The starting design is a 126-residue nanobody modelled against the signal recognition particle 19 kDa protein of a Thermoplasmatota archaeon.

Target sequence: MVRKERKTWIIYPEYFDKSKSRSEGRRVPTELSVSSPKLKEIGAILDSLDIPNRLEKYQHHPASWYEGNGRVFIPKQKGSKQEILKIIAEKLKERKKEQ

Starting nanobody: QVQLVESGGGLVQPGGSLRLSCAASGSDVGFGIMGWYRQAPGKQRELVAHISSHGVIKYADSVKGRFTISRDNAKNTVYLQMNSLKPEDTAVYYCNERQVVPDPYGYYGGYVEDSWGQGTQVTVSS

Co-folded model of the target and the binder:
């Protein structure tokens, strides 16, 4: 068995959280951030973009500042991880305004 | 690692209805996007409908309002209710499941797997 094409990115809700500093996990500018981003919202956005994704709602690992908020795995997309994070952030903001 | 078993195809007259079923078994069932694609002779395989593990549904424009996709996560089964069938719906219908399979530790990456059923023929004709 060969795992040569198994390259994914891990995305955490904290990446998009307006209340977090960059040292606390935020990865997009504050103006692209939202209050209380939810894992399910990120999953729904990825589905709407036709990006396969796997949600892990509970993660019991030593990375304590990510504990309890879950994470999502996606295949690496064309371009950089930062580019997809910005797209997700923009969609999160749109969802918050429309919902 | 996921096996898909389709049923429900057949011959039906225009305006009729059929219900396709796709049962998934194996390891890691229930985590992926499941759905239906179809391929008519001489044409490319096209999406009909899919439904994510989170309940997000997408339909091809040609079937909106006539077809309904649903999933029963307890049975790992996806259904396609096809109403108001037209001759242009004639095709082999394939069940698909696509999922991200993470590395057991989550630090080294993972991979995408596609699983396909064998297909079931749907024929709409007088």
């Amino acid at each position: 068995m060969v795992r040569k094409e198994r390259k994914t990115w891990i995305i955490y809700p904290e990446y998009f959280d307006k209340s977090k500093s960059r040292s606390e996990g935020r990865r997009v500018p504050t103006e692209l951030s939202v209050s209380s981003p939810k894992l399910k919202e990120i999953g729904a956005i990825l589905d709407s973009l036709d990006i396969p994704n796997r949600l892990e709602k509970y993660q019991h690992h030593p990375a304590s500042w990510y504990e309890g908020n879950g994470r999502v795995f996606i295949p690496k997309q064309k371009g950089s991880k930062q580019e997809i994070l910005k797209i997700i952030a923009e969609k999160l903001k749109e969802r918050k305004k429309e919902q | 690692q996921v096996q898909l078993v389709e049923s429900g195809g057949g011959l039906v007259q225009p305006g009729g209805s059929l219900r396709l079923s796709c049962a998934a078994s194996g390891s890691d069932v229930g985590f992926g996007i499941m759905g239906w694609y179809r391929q008519a002779p001489g044409k490319q395989r096209e999406l009909v409908a899919h439904i994510s593990s989170h309940g997000v549904i997408k339909y091809a424009d040609s079937v909106k309002g006539r077809f309904t996709i649903s999933r029963d996560n307890a049975k790992n089964t996806v259904y396609l209710q096809m109403n108001s069938l037209k001759p242009e719906d004639t095709a082999v219908y394939y069940c698909n499941e696509r999922q991200v399979v993470p590395d057991p530790y989550g630090y080294y990456g993972g991979y995408v797997e596609d699983s396909w059923g064998q297909g079931t023929q749907v024929t709409v004709s007088s």

Residues are numbered sequentially along each chain. CDR1 meets the target's Arg54, while CDR2 lies against the helix carrying the target's Asp47 and reaches its Asp50. The long CDR3 runs across the target's Pro52, Phe73 and Pro75 toward its Arg6 and Thr8. All structures and binding changes here are computed, and none has been confirmed by measurement.

With binder histidine 54 changed to arginine, does the variant hold the target as well as before?

Result: Yes, and it is predicted to hold better, becoming the running best. Histidine hydrogen-bonds to the target's Asp47. Arginine forms a salt bridge there and adds hydrogen bonds to the target's Asn53 and Gly43 backbone. A long, positive side chain seems to suit this acidic spot.

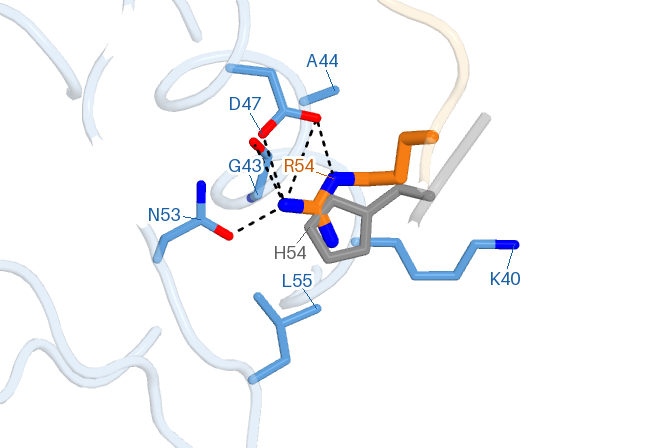
Histidine 54 to arginine near the target's Gly43, Asp47 and Asn53, with the old side chain gray, the new one orange and target residues blue. Dashes in these pictures mark polar contacts in a single prediction; the discussion ignores those that don't recur across predictions.

If the binder carried arginine 54 to asparagine and glycine 109 to proline, would binding get stronger?

Result: No, it is predicted to weaken, so the running best stays. Asn54 hydrogen-bonds to the target's Asp47 but gives up the salt bridge. Pro109 rests against the target's Lys7, while binder Gly110 loses its bond to the target's Thr8. Either mutation could be responsible.

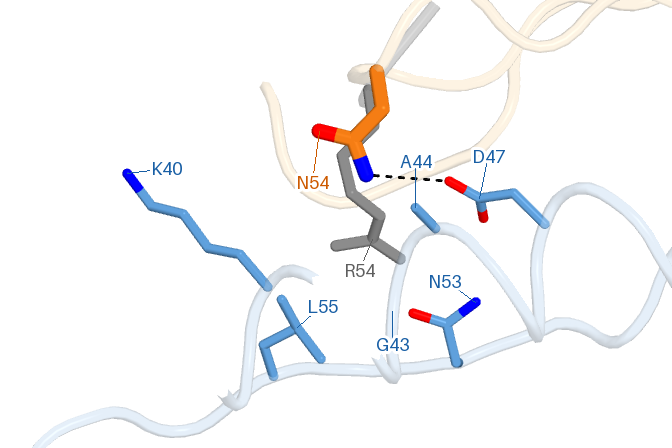
Arginine 54 to asparagine, beside the target's Gly43, Asp47 and Asn53.

Should I prioritize a binder with arginine 98 to tryptophan and tyrosine 111 to lysine?

Result: Yes, predicted binding rises sharply, and both mutations are carried forward. Trp98 keeps arginine's contact with the target's Pro52 and also lies against its Arg3, plausibly a better neighbour for an aromatic ring than for another positive charge. Lys111 loses tyrosine's contact with the target's Lys4 and makes little of its own. The credit cannot be divided between them.

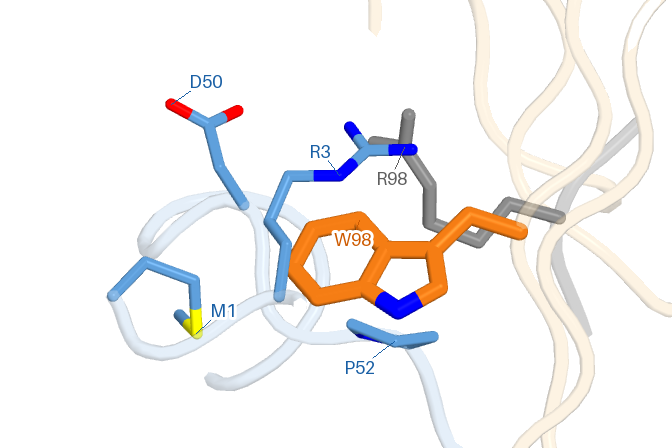
Arginine 98 to tryptophan, with the target's Arg3 and Pro52.

Is binder isoleucine 33 to leucine an improvement or a regression?

Result: Neither; predicted binding is on par, and Ile33 stays. Isoleucine sits against the target's Pro52, which leucine only grazes, so that contact seems to tolerate some loosening.

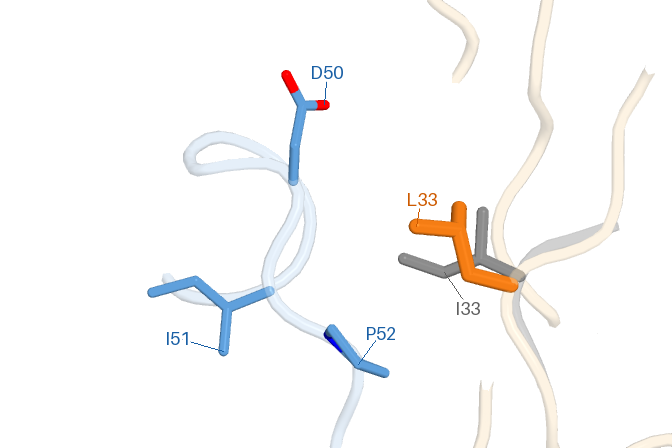
Isoleucine 33 to leucine, near the target's Asp50 and Pro52.

Does binder proline 102 to asparagine reduce binding?

Result: Yes, predicted binding drops steeply, and Pro102 stays. Proline nestles against the target's Arg54 and Phe73, whereas asparagine only brushes its Arg54 and Glu56. The ring probably supplies both nonpolar surface and loop stiffness.

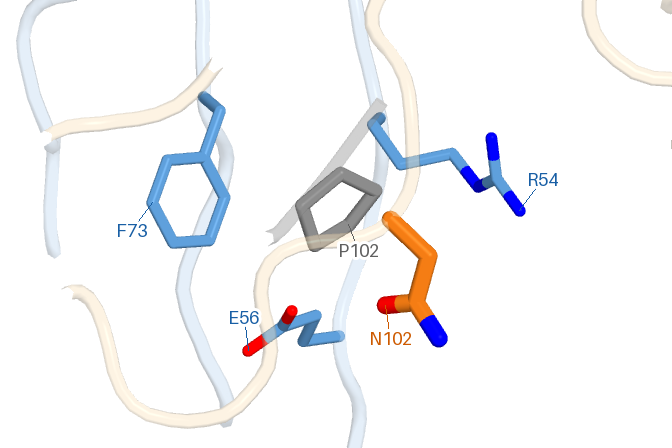
Proline 102 to asparagine, with the target's Arg54, Glu56 and Phe73.

How does predicted affinity change with binder glycine 109 to arginine and aspartate 114 to threonine?

Result: It falls sharply, and neither is kept. The variant has no reliable pose to inspect. Threonine cannot replace Asp114's salt bridge to the target's Arg3, and arginine adds bulk where glycine skims the target's Thr8, Ile10 and Phe73. Either change might be costly.

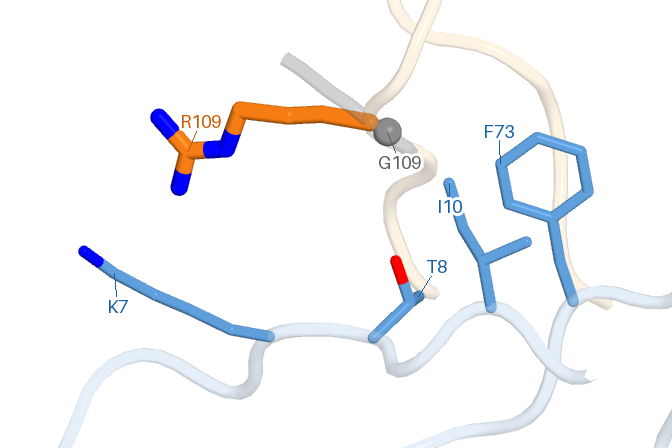
Glycine 109 to arginine, near the target's Thr8, Ile10 and Phe73.

With binder valine 112 changed to threonine, does the variant hold on as well as before?

Result: Yes, and better in the prediction, making it the running best. Threonine retains valine's contact with the target's Pro75 and its backbone pairing with the target's Arg6. It adds a hydrogen bond to that same backbone, so a hydroxyl on a similarly shaped side chain likely explains the gain.

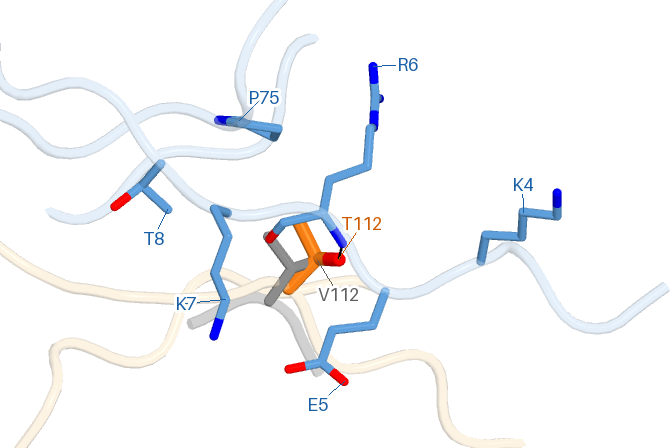
Valine 112 to threonine, beside the target's Glu5, Arg6 and Pro75.

If the binder carried tyrosine 107 to glutamine, would binding get stronger?

Result: No, it is expected to stay about the same, and Tyr107 remains. Glutamine loses the ring's contact with the target's Pro62 but preserves the backbone hydrogen bond to its Arg71. The ring appears dispensable.

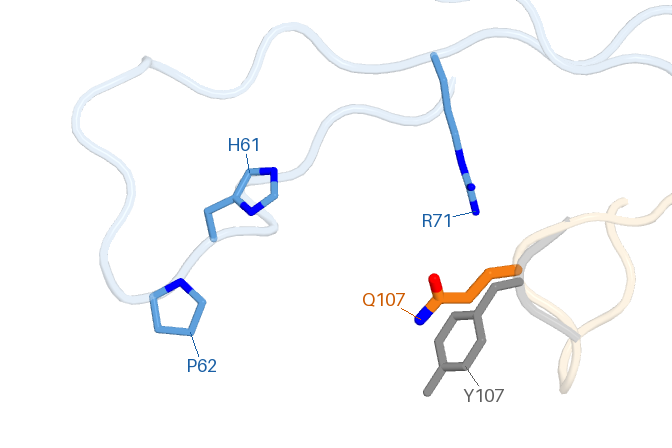
Tyrosine 107 to glutamine, with the target's Pro62 and Arg71.

Should I prioritize a binder with tyrosine 108 to phenylalanine and glycine 109 to arginine?

Result: No, predicted binding falls heavily, and both are dropped. No dependable pose emerges. Tyr108 lies against the target's Ile10 and His61, and phenylalanine removes only its hydroxyl. Suspicion falls on Arg109, shared with an earlier variant that also loses its pose, though neither variant isolates it.

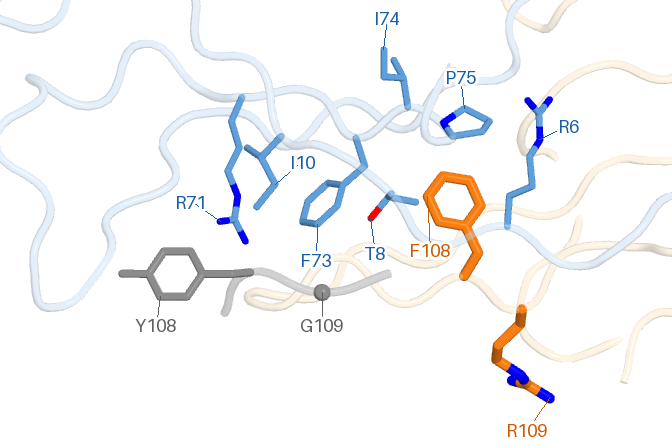
Tyrosine 108 to phenylalanine and glycine 109 to arginine, laid onto the earlier pose near the target's Thr8, Ile10 and Phe73.

Is binder tyrosine 107 to tryptophan an improvement or a regression?

Result: A large predicted regression, so Tyr107 stays. Tryptophan leaves the target's Pro62 and Arg71 for its Arg3, and binder Tyr108 comes off the target's Ile10. Since glutamine is tolerated, the likely problem is a larger ring displacing the loop.

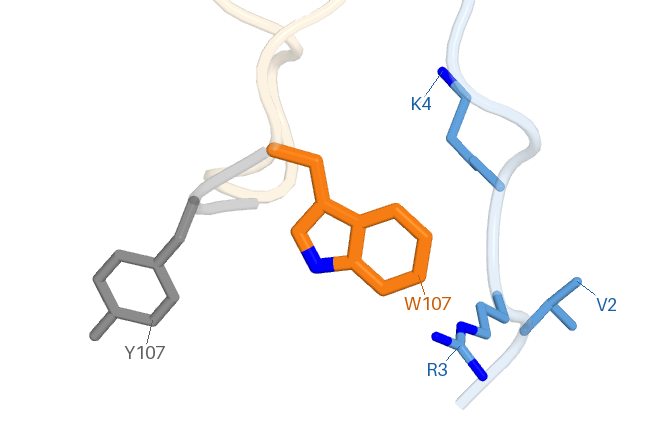
Tyrosine 107 to tryptophan, with the old binder laid onto the new pose near the target's Val2, Arg3 and Lys4.

Does binder tryptophan 98 to lysine reduce binding?

Result: Yes, greatly in the prediction, and Trp98 stays. Tryptophan spans the target's Arg3 and Pro52, while lysine hardly reaches Pro52. Binder Asn96 also loses its hydrogen bond to the target's Arg3. A thin, positive chain seems a poor substitute for the broad ring.

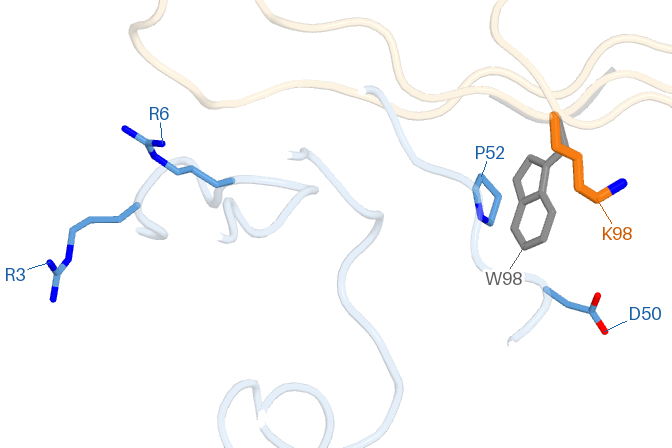
Tryptophan 98 to lysine, with the target's Arg3 and Pro52.

How does predicted affinity change with binder tryptophan 98 to glutamate?

Result: It falls sharply, leaving the running best unchanged. The model finds no trustworthy pose, although glutamate could in principle pair with the target's Arg3. With both charges faring badly, the ring's packing against the target's Arg3 and Pro52 looks like what matters.

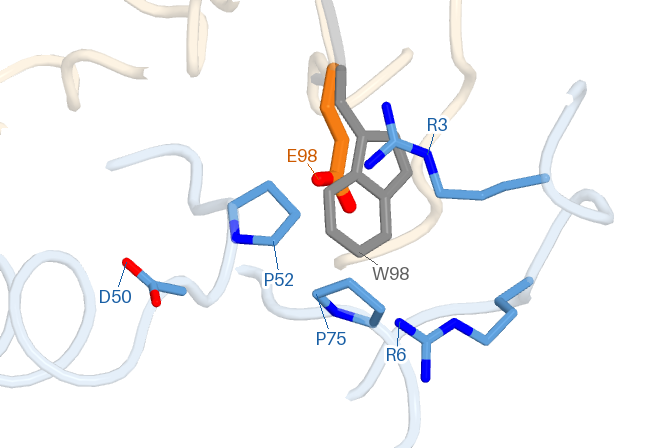
Tryptophan 98 to glutamate, laid onto the earlier pose near the target's Arg3, Asp50 and Pro52.

With binder arginine 54 changed to glutamate and valine 101 to isoleucine, does the variant hold on as well as before?

Result: No, it is predicted to hold far less well, and neither is kept. Its pose is uncertain. Glutamate would face the target's Asp47 with a like charge in place of a salt bridge. Val101 only grazes the target's Arg54, so the charge reversal is the likelier cause, though it is not tested alone.

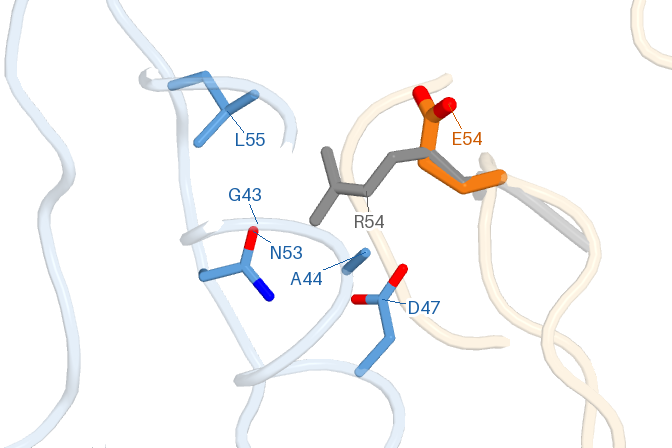
Arginine 54 to glutamate, laid onto the earlier pose near the target's Gly43, Asp47 and Asn53.

If the binder carried tyrosine 108 to aspartate, would binding get stronger?

Result: No, predicted binding stays about level, and Tyr108 remains. Tyrosine's packing against the target's Ile10 and His61 shrinks to a faint touch on Ile10, apparently at little cost. This tolerance casts further suspicion on Arg109 in the earlier pair.

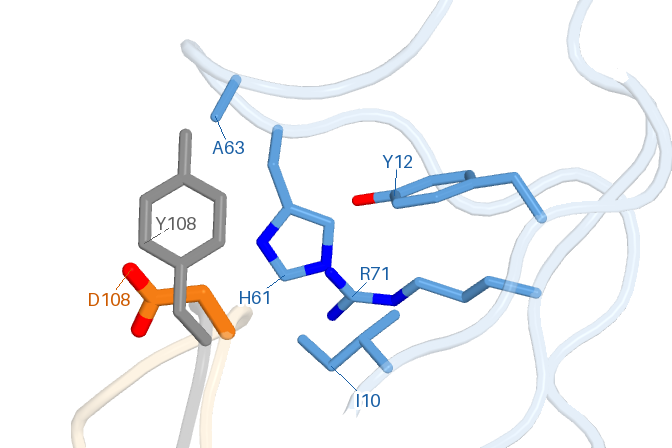
Tyrosine 108 to aspartate, with the target's Ile10 and His61.

Should I prioritize a binder with aspartate 114 to tryptophan?

Result: No, predicted binding falls steeply, and Asp114 stays. Aspartate holds the target's Arg3 through a salt bridge and a hydrogen bond to its backbone. Tryptophan merely leans on it, and binder Asn96 and Trp98 lose their contacts with it too. Aspartate may hold that arginine in place for its neighbours.

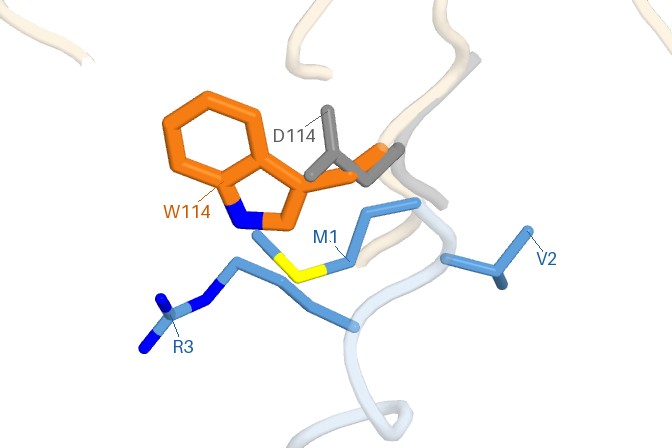
Aspartate 114 to tryptophan, beside the target's Met1, Val2 and Arg3.

Is binder aspartate 114 to alanine an improvement or a regression?

Result: A large predicted regression, and it is dropped. There is no credible pose. Alanine adds no bulk, which points to the loss of the carboxylate's bonds with the target's Arg3, a loss shared by the tryptophan and threonine variants.

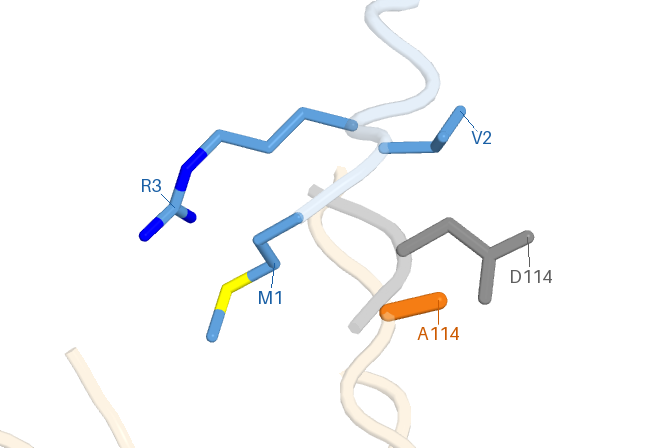
Aspartate 114 to alanine, beside the target's Met1, Val2 and Arg3.

Does binder histidine 50 to aspartate reduce binding?

Result: Yes, severely in the prediction, so His50 stays. Histidine rests against the target's Asp50 and hydrogen-bonds to it. The variant cannot be placed with confidence, plausibly because it sets carboxylate against carboxylate.

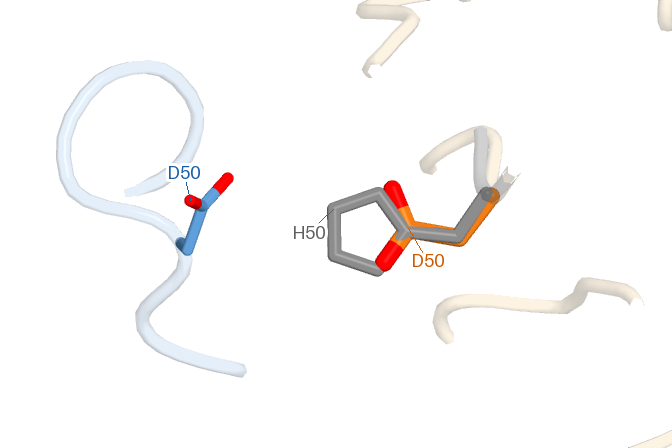
Histidine 50 to aspartate, laid onto the earlier pose beside the target's Asp50.

How does predicted affinity change with binder asparagine 96 to lysine?

Result: It falls sharply, and Asn96 stays. Asparagine hydrogen-bonds to the target's Arg3, whereas lysine finds no stable partner, and binder Trp98 loses that arginine as well. Repulsion between positive charges is a likely reason.

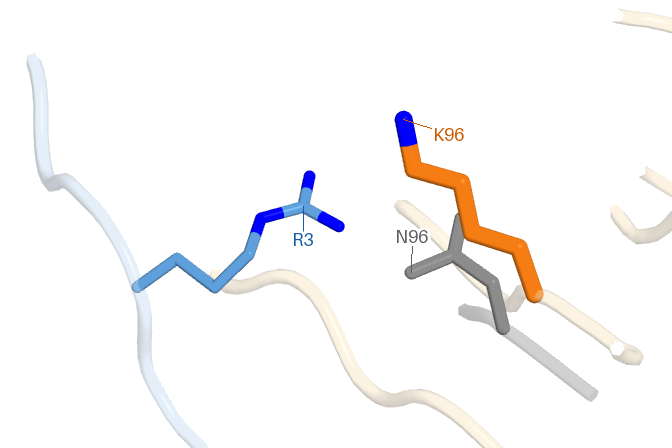
Asparagine 96 to lysine, near the target's Arg3.

The best design overall carries histidine 54 to arginine, arginine 98 to tryptophan, tyrosine 111 to lysine and valine 112 to threonine. It is predicted to bind far better than the start, with a confidently modelled interface in which Lys111 now forms a salt bridge with the target's Glu5.

Final nanobody: QVQLVESGGGLVQPGGSLRLSCAASGSDVGFGIMGWYRQAPGKQRELVAHISSRGVIKYADSVKGRFTISRDNAKNTVYLQMNSLKPEDTAVYYCNEWQVVPDPYGYYGGKTEDSWGQGTQVTVSS

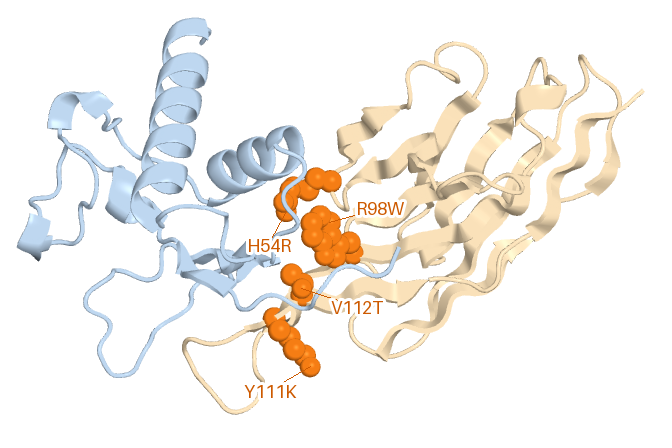
The final complex, with the target pale blue, the binder pale orange and side chains that differ from the start as orange spheres.

What does this target want from a binder? The predictions favor surrounding its Arg3 with an acid at binder position 114, a neutral hydrogen-bonding partner at 96 and a broad aromatic ring at 98, which also covers the target's Pro52. For the target's acidic Asp47 and Asp50, they favor positive or hydrogen-donating side chains, namely binder Arg54 and His50. Binder Pro102 suits the surface formed by the target's Arg54 and Phe73, and binder Thr112 offers a small hydroxyl-bearing side chain to the target's Arg6 backbone.

Binder positions 33, 107 and 108 tolerate some change without predicted gain. The predictions argue against an acid at 50, lysine at 96, lysine or glutamate at 98, tryptophan at 107, and giving up Pro102 or Asp114. Less certainly, since these changes come only in pairs, they also discourage an acid at 54 and replacing Gly109.